Scientist: The target is a hemerythrin-like domain-containing protein from Planotetraspora thailandica: MDVVRGVGESDVNRAGQVADHIEFISGVLHGHHAAEDALLWPKLLDRGSDDVAAVVHVMEGQHEAIDEANQGIKKELDPWCGTAAVRHRDGLAGALERLNSALVEHTALEEERILPLAEKYSPRVYASYAKRLYGTPTPPRSTV

The starting design is a 77-residue minibinder: MRLRAESPRGSVVAELSDDGRSVEITVRIDGDVYVREIPADLFAFFAEFFGDKKLSFVQFLFLANYGYLEFVRSRRR

The two are predicted to dock like this:
Amino acid sequence: MDVVRGVGESDVNRAGQVADHIEFISGVLHGHHAAEDALLWPKLLDRGSDDVAAVVHVMEGQHEAIDEANQGIKKELDPWCGTAAVRHRDGLAGALERLNSALVEHTALEEERILPLAEKYSPRVYASYAKRLYGTPTPPRSTV
Amino acid sequence: MRLRAESPRGSVVAELSDDGRSVEITVRIDGDVYVREIPADLFAFFAEFFGDKKLSFVQFLFLANYGYLEFVRSRRR
């Protein structure tokens, strides 16, 4: 994780900037997973077969692993913010790499299995999920 | 700079703003269009976080989610 490892010893201002980026990612992940748990999984389970239940179960397990990785990140993040200490910097970089590996696997499975299932059951189910995650669609533009 | 990702459900395009300070992310899903802006240094951090210059469709959706939800949340006060 080069952005983290590139922060110099005792550079507390830069450590704070990078920490803000990490908290951004953590917040985005929380919102995305909370919307899936609250809105998407129940609708897919209501409409789907045993295959849907199996995929949702795997996805829920991945959310738990990602939550654990986030907790490991927070353990290093707080002491690093105050000191820019190399020990906490390197520990944080390792924790972020573990989170990244979990997320790459998770997002690949979402694209492979979840998006087709959402399409199968209706655009209305997917539109509710998208609205929760992305907000109001931007109106089309005319440039004539 | 333009980056593009595609899936059966739609497409995402990320484009650096004219002033170079932000990245505009356009998401097309099922005929709907979502346009979001994020700081360019945050986009660069996010791209490095995934370790790949070719971000997947879902990874771009994470960025688009930030541009809407966090602006709304930070402004609610």
């Amino acid at each position: 994780m080069d952005v983290v490892r590139g922060v110099g010893e005792s550079d507390v201002n830069r450590a704070g900037q990078v920490a803000d980026h990490i908290e951004f990612i953590s917040g985005v992940l929380h919102g995305h997973h909370a919307a899936e748990d609250a809105l998407l999984w129940p609708k897919l389970l209501d409409r789907g077969s045993d295959d849907v239940a199996a995929v949702v179960h795997v996805m829920e397990g991945q959310h738990e692993a990602i939550d654990e990785a986030n907790q490991g990140i927070k353990k290093e993040l707080d002491p690093w913010c105050g000191t820019a200490a190399v020990r906490h910097r390197d520990g944080l970089a390792g924790a972020l790499e573990r989170l990244n590996s979990a997320l790459v696997e998770h997002t690949a499975l979402e694209e492979e299995r979840i998006l087709p299932l959402a399409e199968k059951y209706s655009p209305r189910v997917y539109a509710s999920y998208a609205k929760r995650l992305y907000g109001t669609p931007t109106p089309p533009r005319s440039t004539v | 700079m333009r980056l593009r990702a595609e899936s059966p459900r739609g497409s995402v395009v990320a484009e650096l703003s004219d002033d170079g300070r932000s990245v505009e992310i356009t998401v097309r899903i099922d005929g709907d269009v979502y346009v979001r802006e994020i700081p360019a240094d945050l986009f660069a951090f996010f791209a490095e976080f995934f370790g790949d210059k070719k971000l997947s469709f879902v990874q771009f959706l994470f960025l688009a989610n930030y541009g809407y939800l966090e602006f709304v949340r930070s402004r609610r006060r």

What is the site like?

Colleague: It is mostly helical, mixing nonpolar residues such as Phe24, Ile25 and Leu29 with histidines and glutamates, and includes a loop from Gly135 to Thr138. Every structure and outcome here is a computed prediction, not an experimental measurement.

Scientist: The first variant has I29V in the binder's third strand and F49H in its first helix. What do those residues touch?

Colleague: The starting design has no reliable placement, so their partners are unknown. The variant is expected to be a weaker binder. It is just as unsettled, leaving no contacts to explain why.

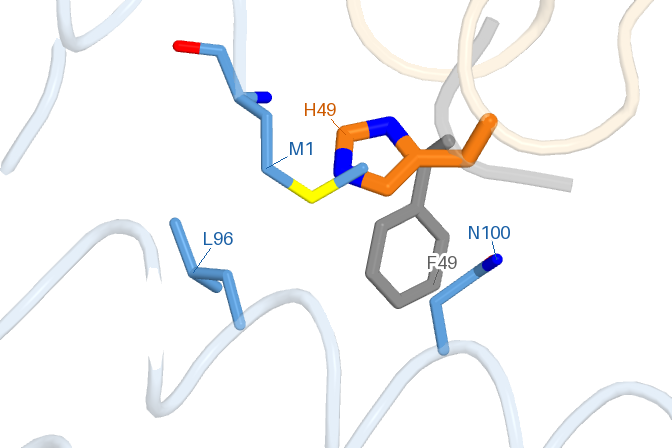
F49H near target Met1, Leu96 and Asn100, with old side chains gray, new ones orange and target residues blue. These views use one predicted model apiece and draw its polar contacts as dashes; only those that persist from model to model count as bonds in the text.

Scientist: What about F45V and F49L in the first helix, with F62Y in the second?

Colleague: Again, the old residues have no dependable contacts. This variant is expected to be a stronger binder and becomes the current lead. Val45 meets target Val3, His21 and Ile25, while Leu49 rests on target Ile25 and Leu99. Tyr62 lies against target Leu29, His32 and Thr107 and hydrogen-bonds to His33 and Glu110. Smaller side chains may seat the first helix while the hydroxyl anchors the second, but no edit is isolated.

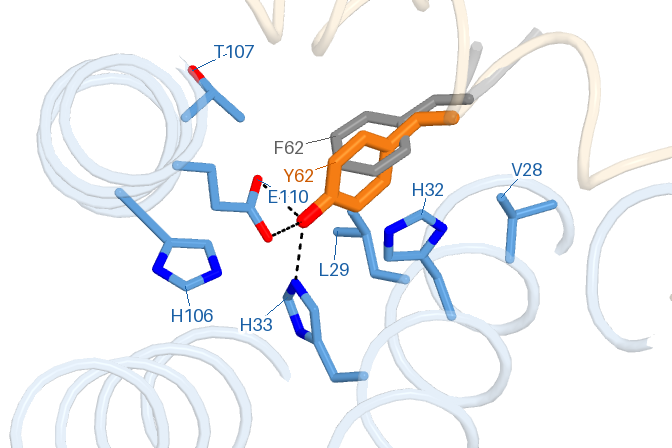
F62Y beside target Leu29, His32, His33, Thr107 and Glu110.

Scientist: And R9G with F46A?

Colleague: Arg9, in a binder loop, touches target Glu119 and Tyr126, and Phe46 touches target Ile25. Predicted binding is about the same, so the current lead stays. Gly9 hydrogen-bonds to target Glu119 through its backbone and Ala46 still reaches Ile25, suggesting neither large side chain is essential.

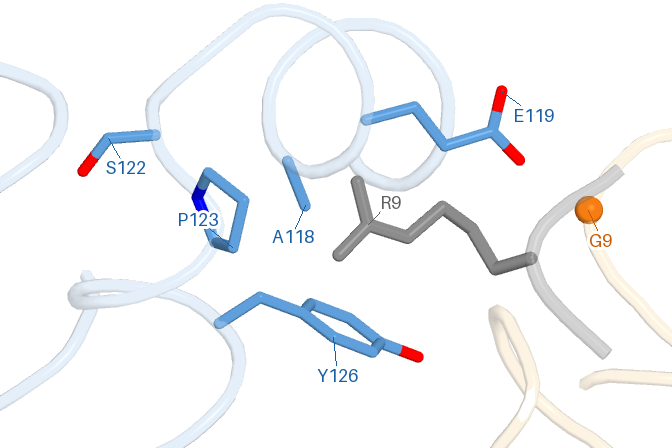
R9G near target Glu119 and Tyr126.

Scientist: How does L42W with Y62E fare?

Colleague: Leu42, in the first helix, sits on target His21, Phe24 and Ile25, and Tyr62 bonds to target His33 and Glu110. Expect a much weaker binder, with no settled position. Tryptophan may crowd its spot, while glutamate gives up ring packing and could repel target Glu110.

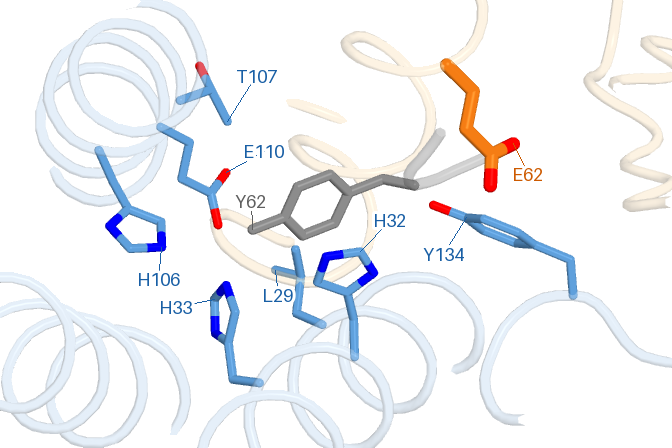
Y62E near target His32, His33 and Glu110.

Scientist: What happens with V27L, F46L and N65H?

Colleague: Val27, in the third strand, has no consistent partner. Phe46 touches target Ile25, and Asn65, in the second helix, touches target Leu133 and Tyr134. The result is expected to be a much stronger binder, and becomes the current lead. Leu27 reaches target Tyr134 and Leu46 keeps Ile25. His65 retains both partners and adds packing and a hydrogen bond with target His32. Its ring plausibly bridges two target segments, though the gain belongs to the three edits together.

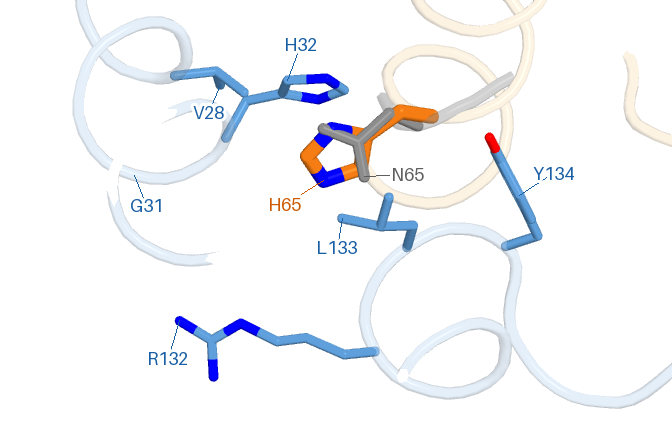
N65H among target His32, Leu133 and Tyr134.

Scientist: What do D30E and L42H do?

Colleague: Asp30, in a binder loop, grazes target Pro123 and Tyr126, while Leu42 covers target His21, Phe24 and Ile25. This pair is expected to give a much weaker binder. Glu30 shifts to target Ala127. His42 hydrogen-bonds to target His21 but leaves Phe24 and Ile25, probably a poor trade for nonpolar packing, although Glu30 may share responsibility.

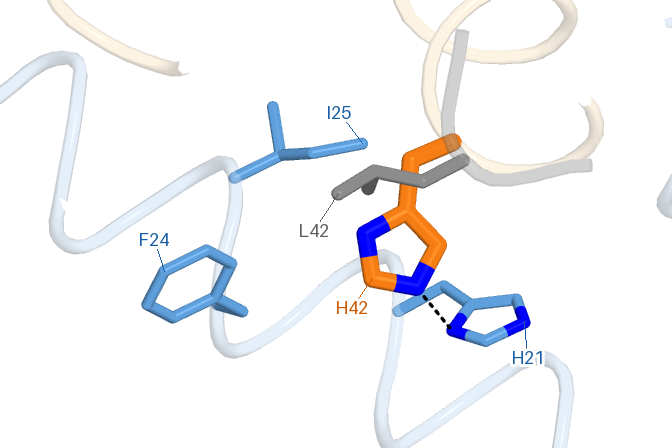
L42H beside target His21, Phe24 and Ile25.

Scientist: What about D32V and Y34F in the fourth strand?

Colleague: Asp32 touches target Pro137, and Tyr34 lies along target Tyr134 through Pro137. Expected binding is essentially unchanged, and neither edit is kept. Both replacements hold those contacts, with Phe34 adding target Ala130, so the charge and hydroxyl seem dispensable.

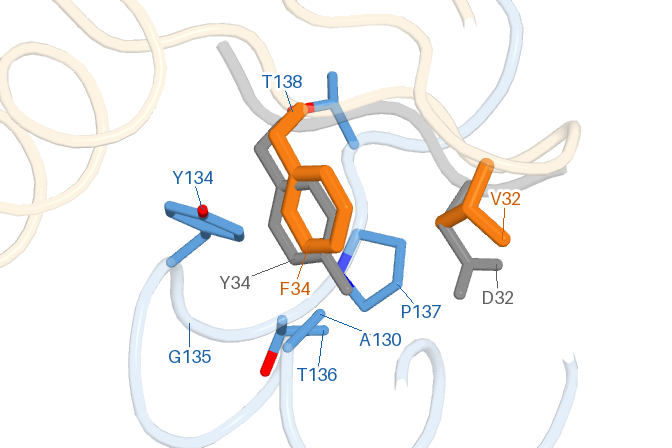
D32V and Y34F near target Ala130, Tyr134 and Pro137.

Scientist: And L49S, F50I and E70T?

Colleague: Leu49 contacts target Met1, Ile25 and Leu96, with a backbone hydrogen bond to Asn100. Neighboring Phe50 meets target Leu29 and Leu103, and Glu70, in the second helix, brushes target Phe24. A much weaker binder is expected, and its placement becomes uncertain. Serine and isoleucine probably leave this nonpolar patch underfilled.

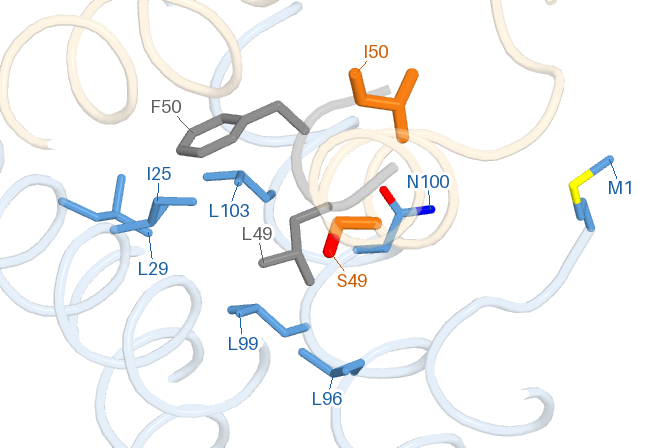
L49S and F50I near target Ile25, Leu29, Leu96 and Leu103.

Scientist: How about L27V, Y34S and L69V?

Colleague: Leu27 touches target Tyr134, Tyr34 follows the target's loop, and Leu69, in the second helix, meets target Phe24 and Val28. The prediction hardly moves, so the current lead stands. Both valines preserve their contacts. Ser34 keeps only target Tyr134, and nearby strand contacts with Pro137 and Thr138 disappear. New packing elsewhere, including binder Leu61 on target Leu133, may compensate.

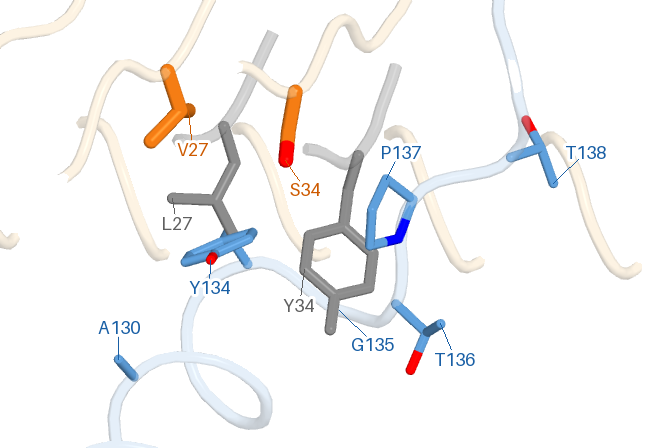
Y34S and L27V near target Tyr134, Pro137 and Thr138.

Scientist: What comes of Y34E, V35D and S56D?

Colleague: Tyr34 lines that same loop, Val35 packs against target Thr138 and bonds to it through the backbone, and Ser56, in a binder loop, hydrogen-bonds to target Glu111. This is expected to be a much weaker binder, without a reliable pose. Since serine is tolerated at 34, losing the ring seems an insufficient explanation. Added negative charge may matter more, especially Asp56 facing target Glu111.

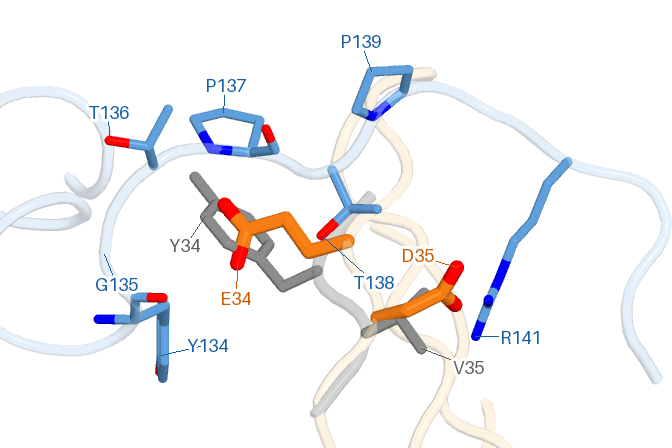
Y34E and V35D near target Tyr134 through Thr138.

Scientist: And D41T with L46Y, both in the first helix?

Colleague: Asp41 hydrogen-bonds to target His21, and Leu46 contacts target Ile25. The variant is expected to be a weaker binder. Thr41 keeps the bond and touches target Gln17, but Tyr46 only skims Ile25. Position 46 accepts phenylalanine, alanine and leucine, so the hydroxyl may fit poorly; losing the charge at 41 could also matter.

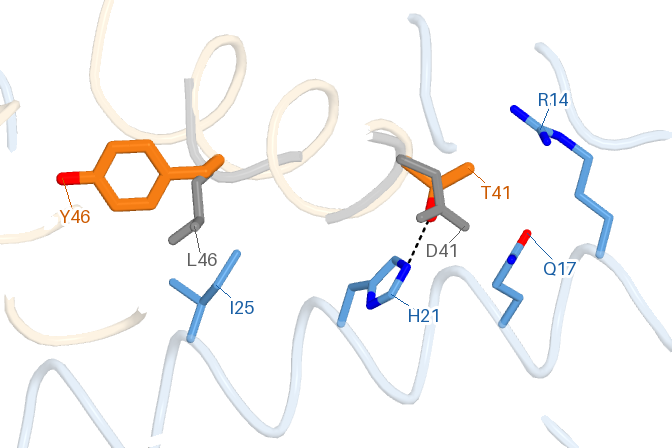
D41T and L46Y near target Gln17, His21 and Ile25.

Scientist: What about L42S and E48F?

Colleague: Leu42 rests on target His21, Phe24 and Ile25. Glu48, in the same helix, hugs target Met1 through Val3 and hydrogen-bonds to the backbone of Asp2 and Val3, despite Asp2's like charge. The prediction points to a much weaker binder with no clear placement. Phenylalanine cannot make those side-chain bonds, and serine likely forfeits leucine's packing.

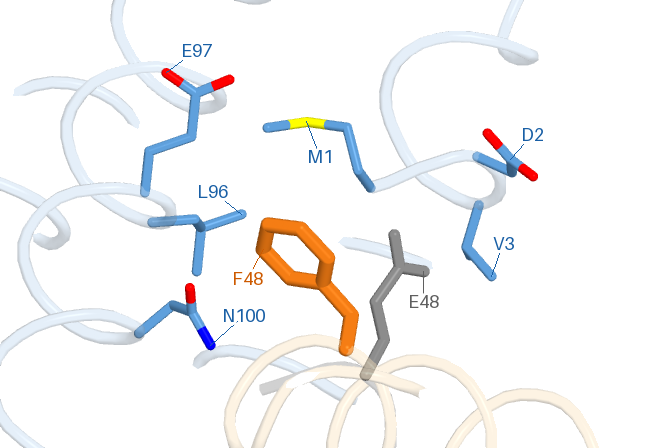
E48F near target Met1, Asp2 and Val3.

Scientist: How do E48T, L49E and F57W fare?

Colleague: Glu48 holds the target's first residues, Leu49 meets target Met1, Ile25 and Leu96, and Phe57, in the second helix, touches target Leu115. Together they are expected to make a much weaker binder that finds no steady position. Threonine may be too short for glutamate's bonds, and Glu49 would put a charge in nonpolar surroundings.

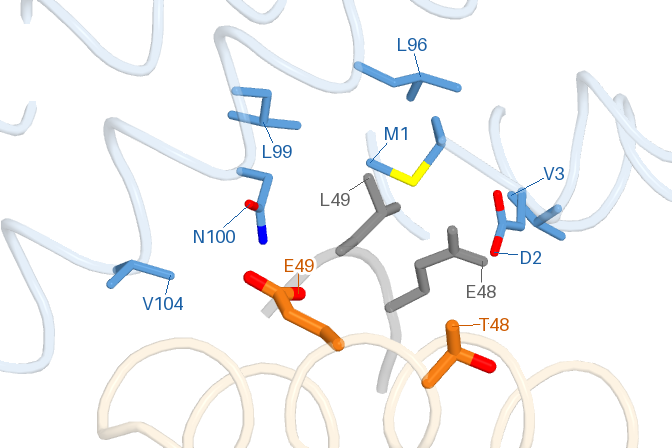
E48T and L49E near target Asp2, Val3, Leu96 and Leu99.

Scientist: And L42N, V45Y and Y62Q?

Colleague: Leu42 and Val45 share target His21 and Ile25, while Tyr62 nestles by target Leu29, His32, His33 and Thr107. Here the expectation is a much weaker binder, with no trustworthy pose. Asparagine is polar, tyrosine may overfill position 45, and glutamine lacks a ring. Any could be responsible.

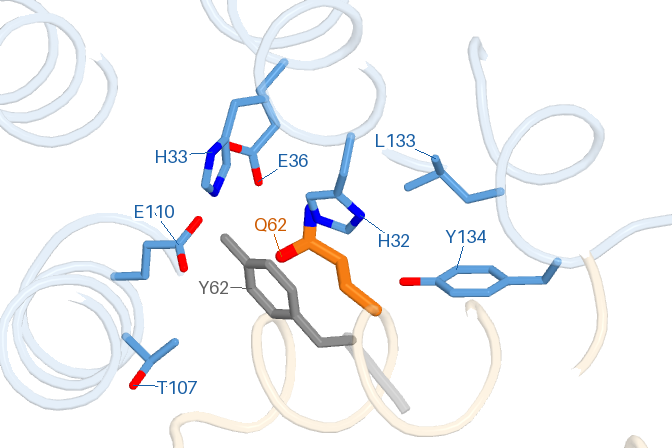
Y62Q near target His32, His33, Thr107 and Glu110.

Scientist: What about F57P and Y66V in the second helix?

Colleague: Phe57 touches target Leu115. Tyr66 contacts target Phe24, Ile25 and Val28 and hydrogen-bonds to Ile25's backbone. The variant is expected to be a stronger binder and becomes the current lead. Pro57 only grazes target Glu111 and Leu115, and Val66 keeps just Val28, so their own contacts don't explain it. Proline often suits a helix's start, and the helix may settle differently: binder Val58 gains a backbone hydrogen bond to target Glu111.

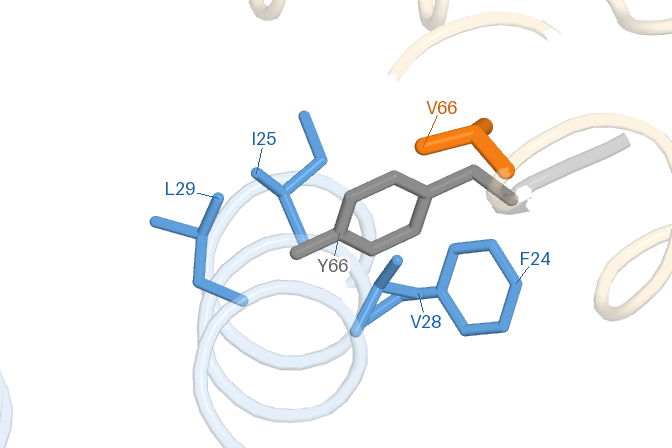
Y66V beside target Phe24, Ile25 and Val28.

Scientist: And R9S, D30E and V66Y?

Colleague: Arg9 touches target Glu119 and Tyr126, Asp30 meets target Pro123, and Val66 meets target Val28. This combination is expected to be a much weaker binder. Ser9 hydrogen-bonds to target Glu119, Glu30 moves to Ala127, and Tyr66 contacts only Val28. Binder His65 loses its hydrogen bond to target His32, and binder Arg73 its salt bridge with target Asp20, which may explain the drop. Both variants containing D30E fare badly, but it is never tried alone.

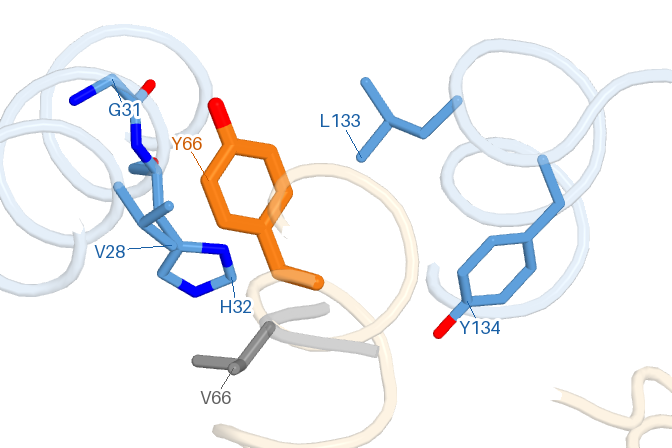
V66Y near target Val28 and His32.

Scientist: Which design is best overall?

Colleague: The one carrying V27L, F45V, F46L, F49L, F57P, F62Y, N65H and Y66V. It has a confidently modelled interface and is expected to be a much stronger binder than the start: MRLRAESPRGSVVAELSDDGRSVEITLRIDGDVYVREIPADLFAVLAELFGDKKLSPVQFLYLAHVGYLEFVRSRRR

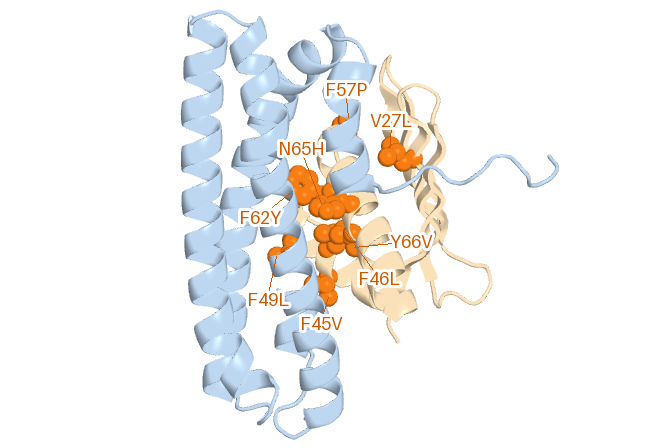
The final complex, with the target pale blue, the binder pale orange and side chains that differ from the start as orange spheres.

Scientist: So what does this target want from a binder?

Colleague: The edits come in groups, so single-position preferences are inferences. The predictions favor moderate-sized nonpolar side chains at binder positions 42, 45, 46 and 49 around target Ile25, with Phe50 against target Leu103. They favor rings that can hydrogen-bond at 62 and 65, tyrosine for target His33 and histidine for target His32, and proline at 57 paired with valine at 66. At the edges, binder Glu48 bonds to the target's N-terminal backbone, Ser56 to target Glu111 and Arg73 to target Asp20. Positions 9, 32 and 34 look more forgiving.

The predictions argue against polar or oversized residues at 42, polar ones at 49, tyrosine at 45 or 46, losing the ring at 62, and acids facing target Glu110 or Glu111.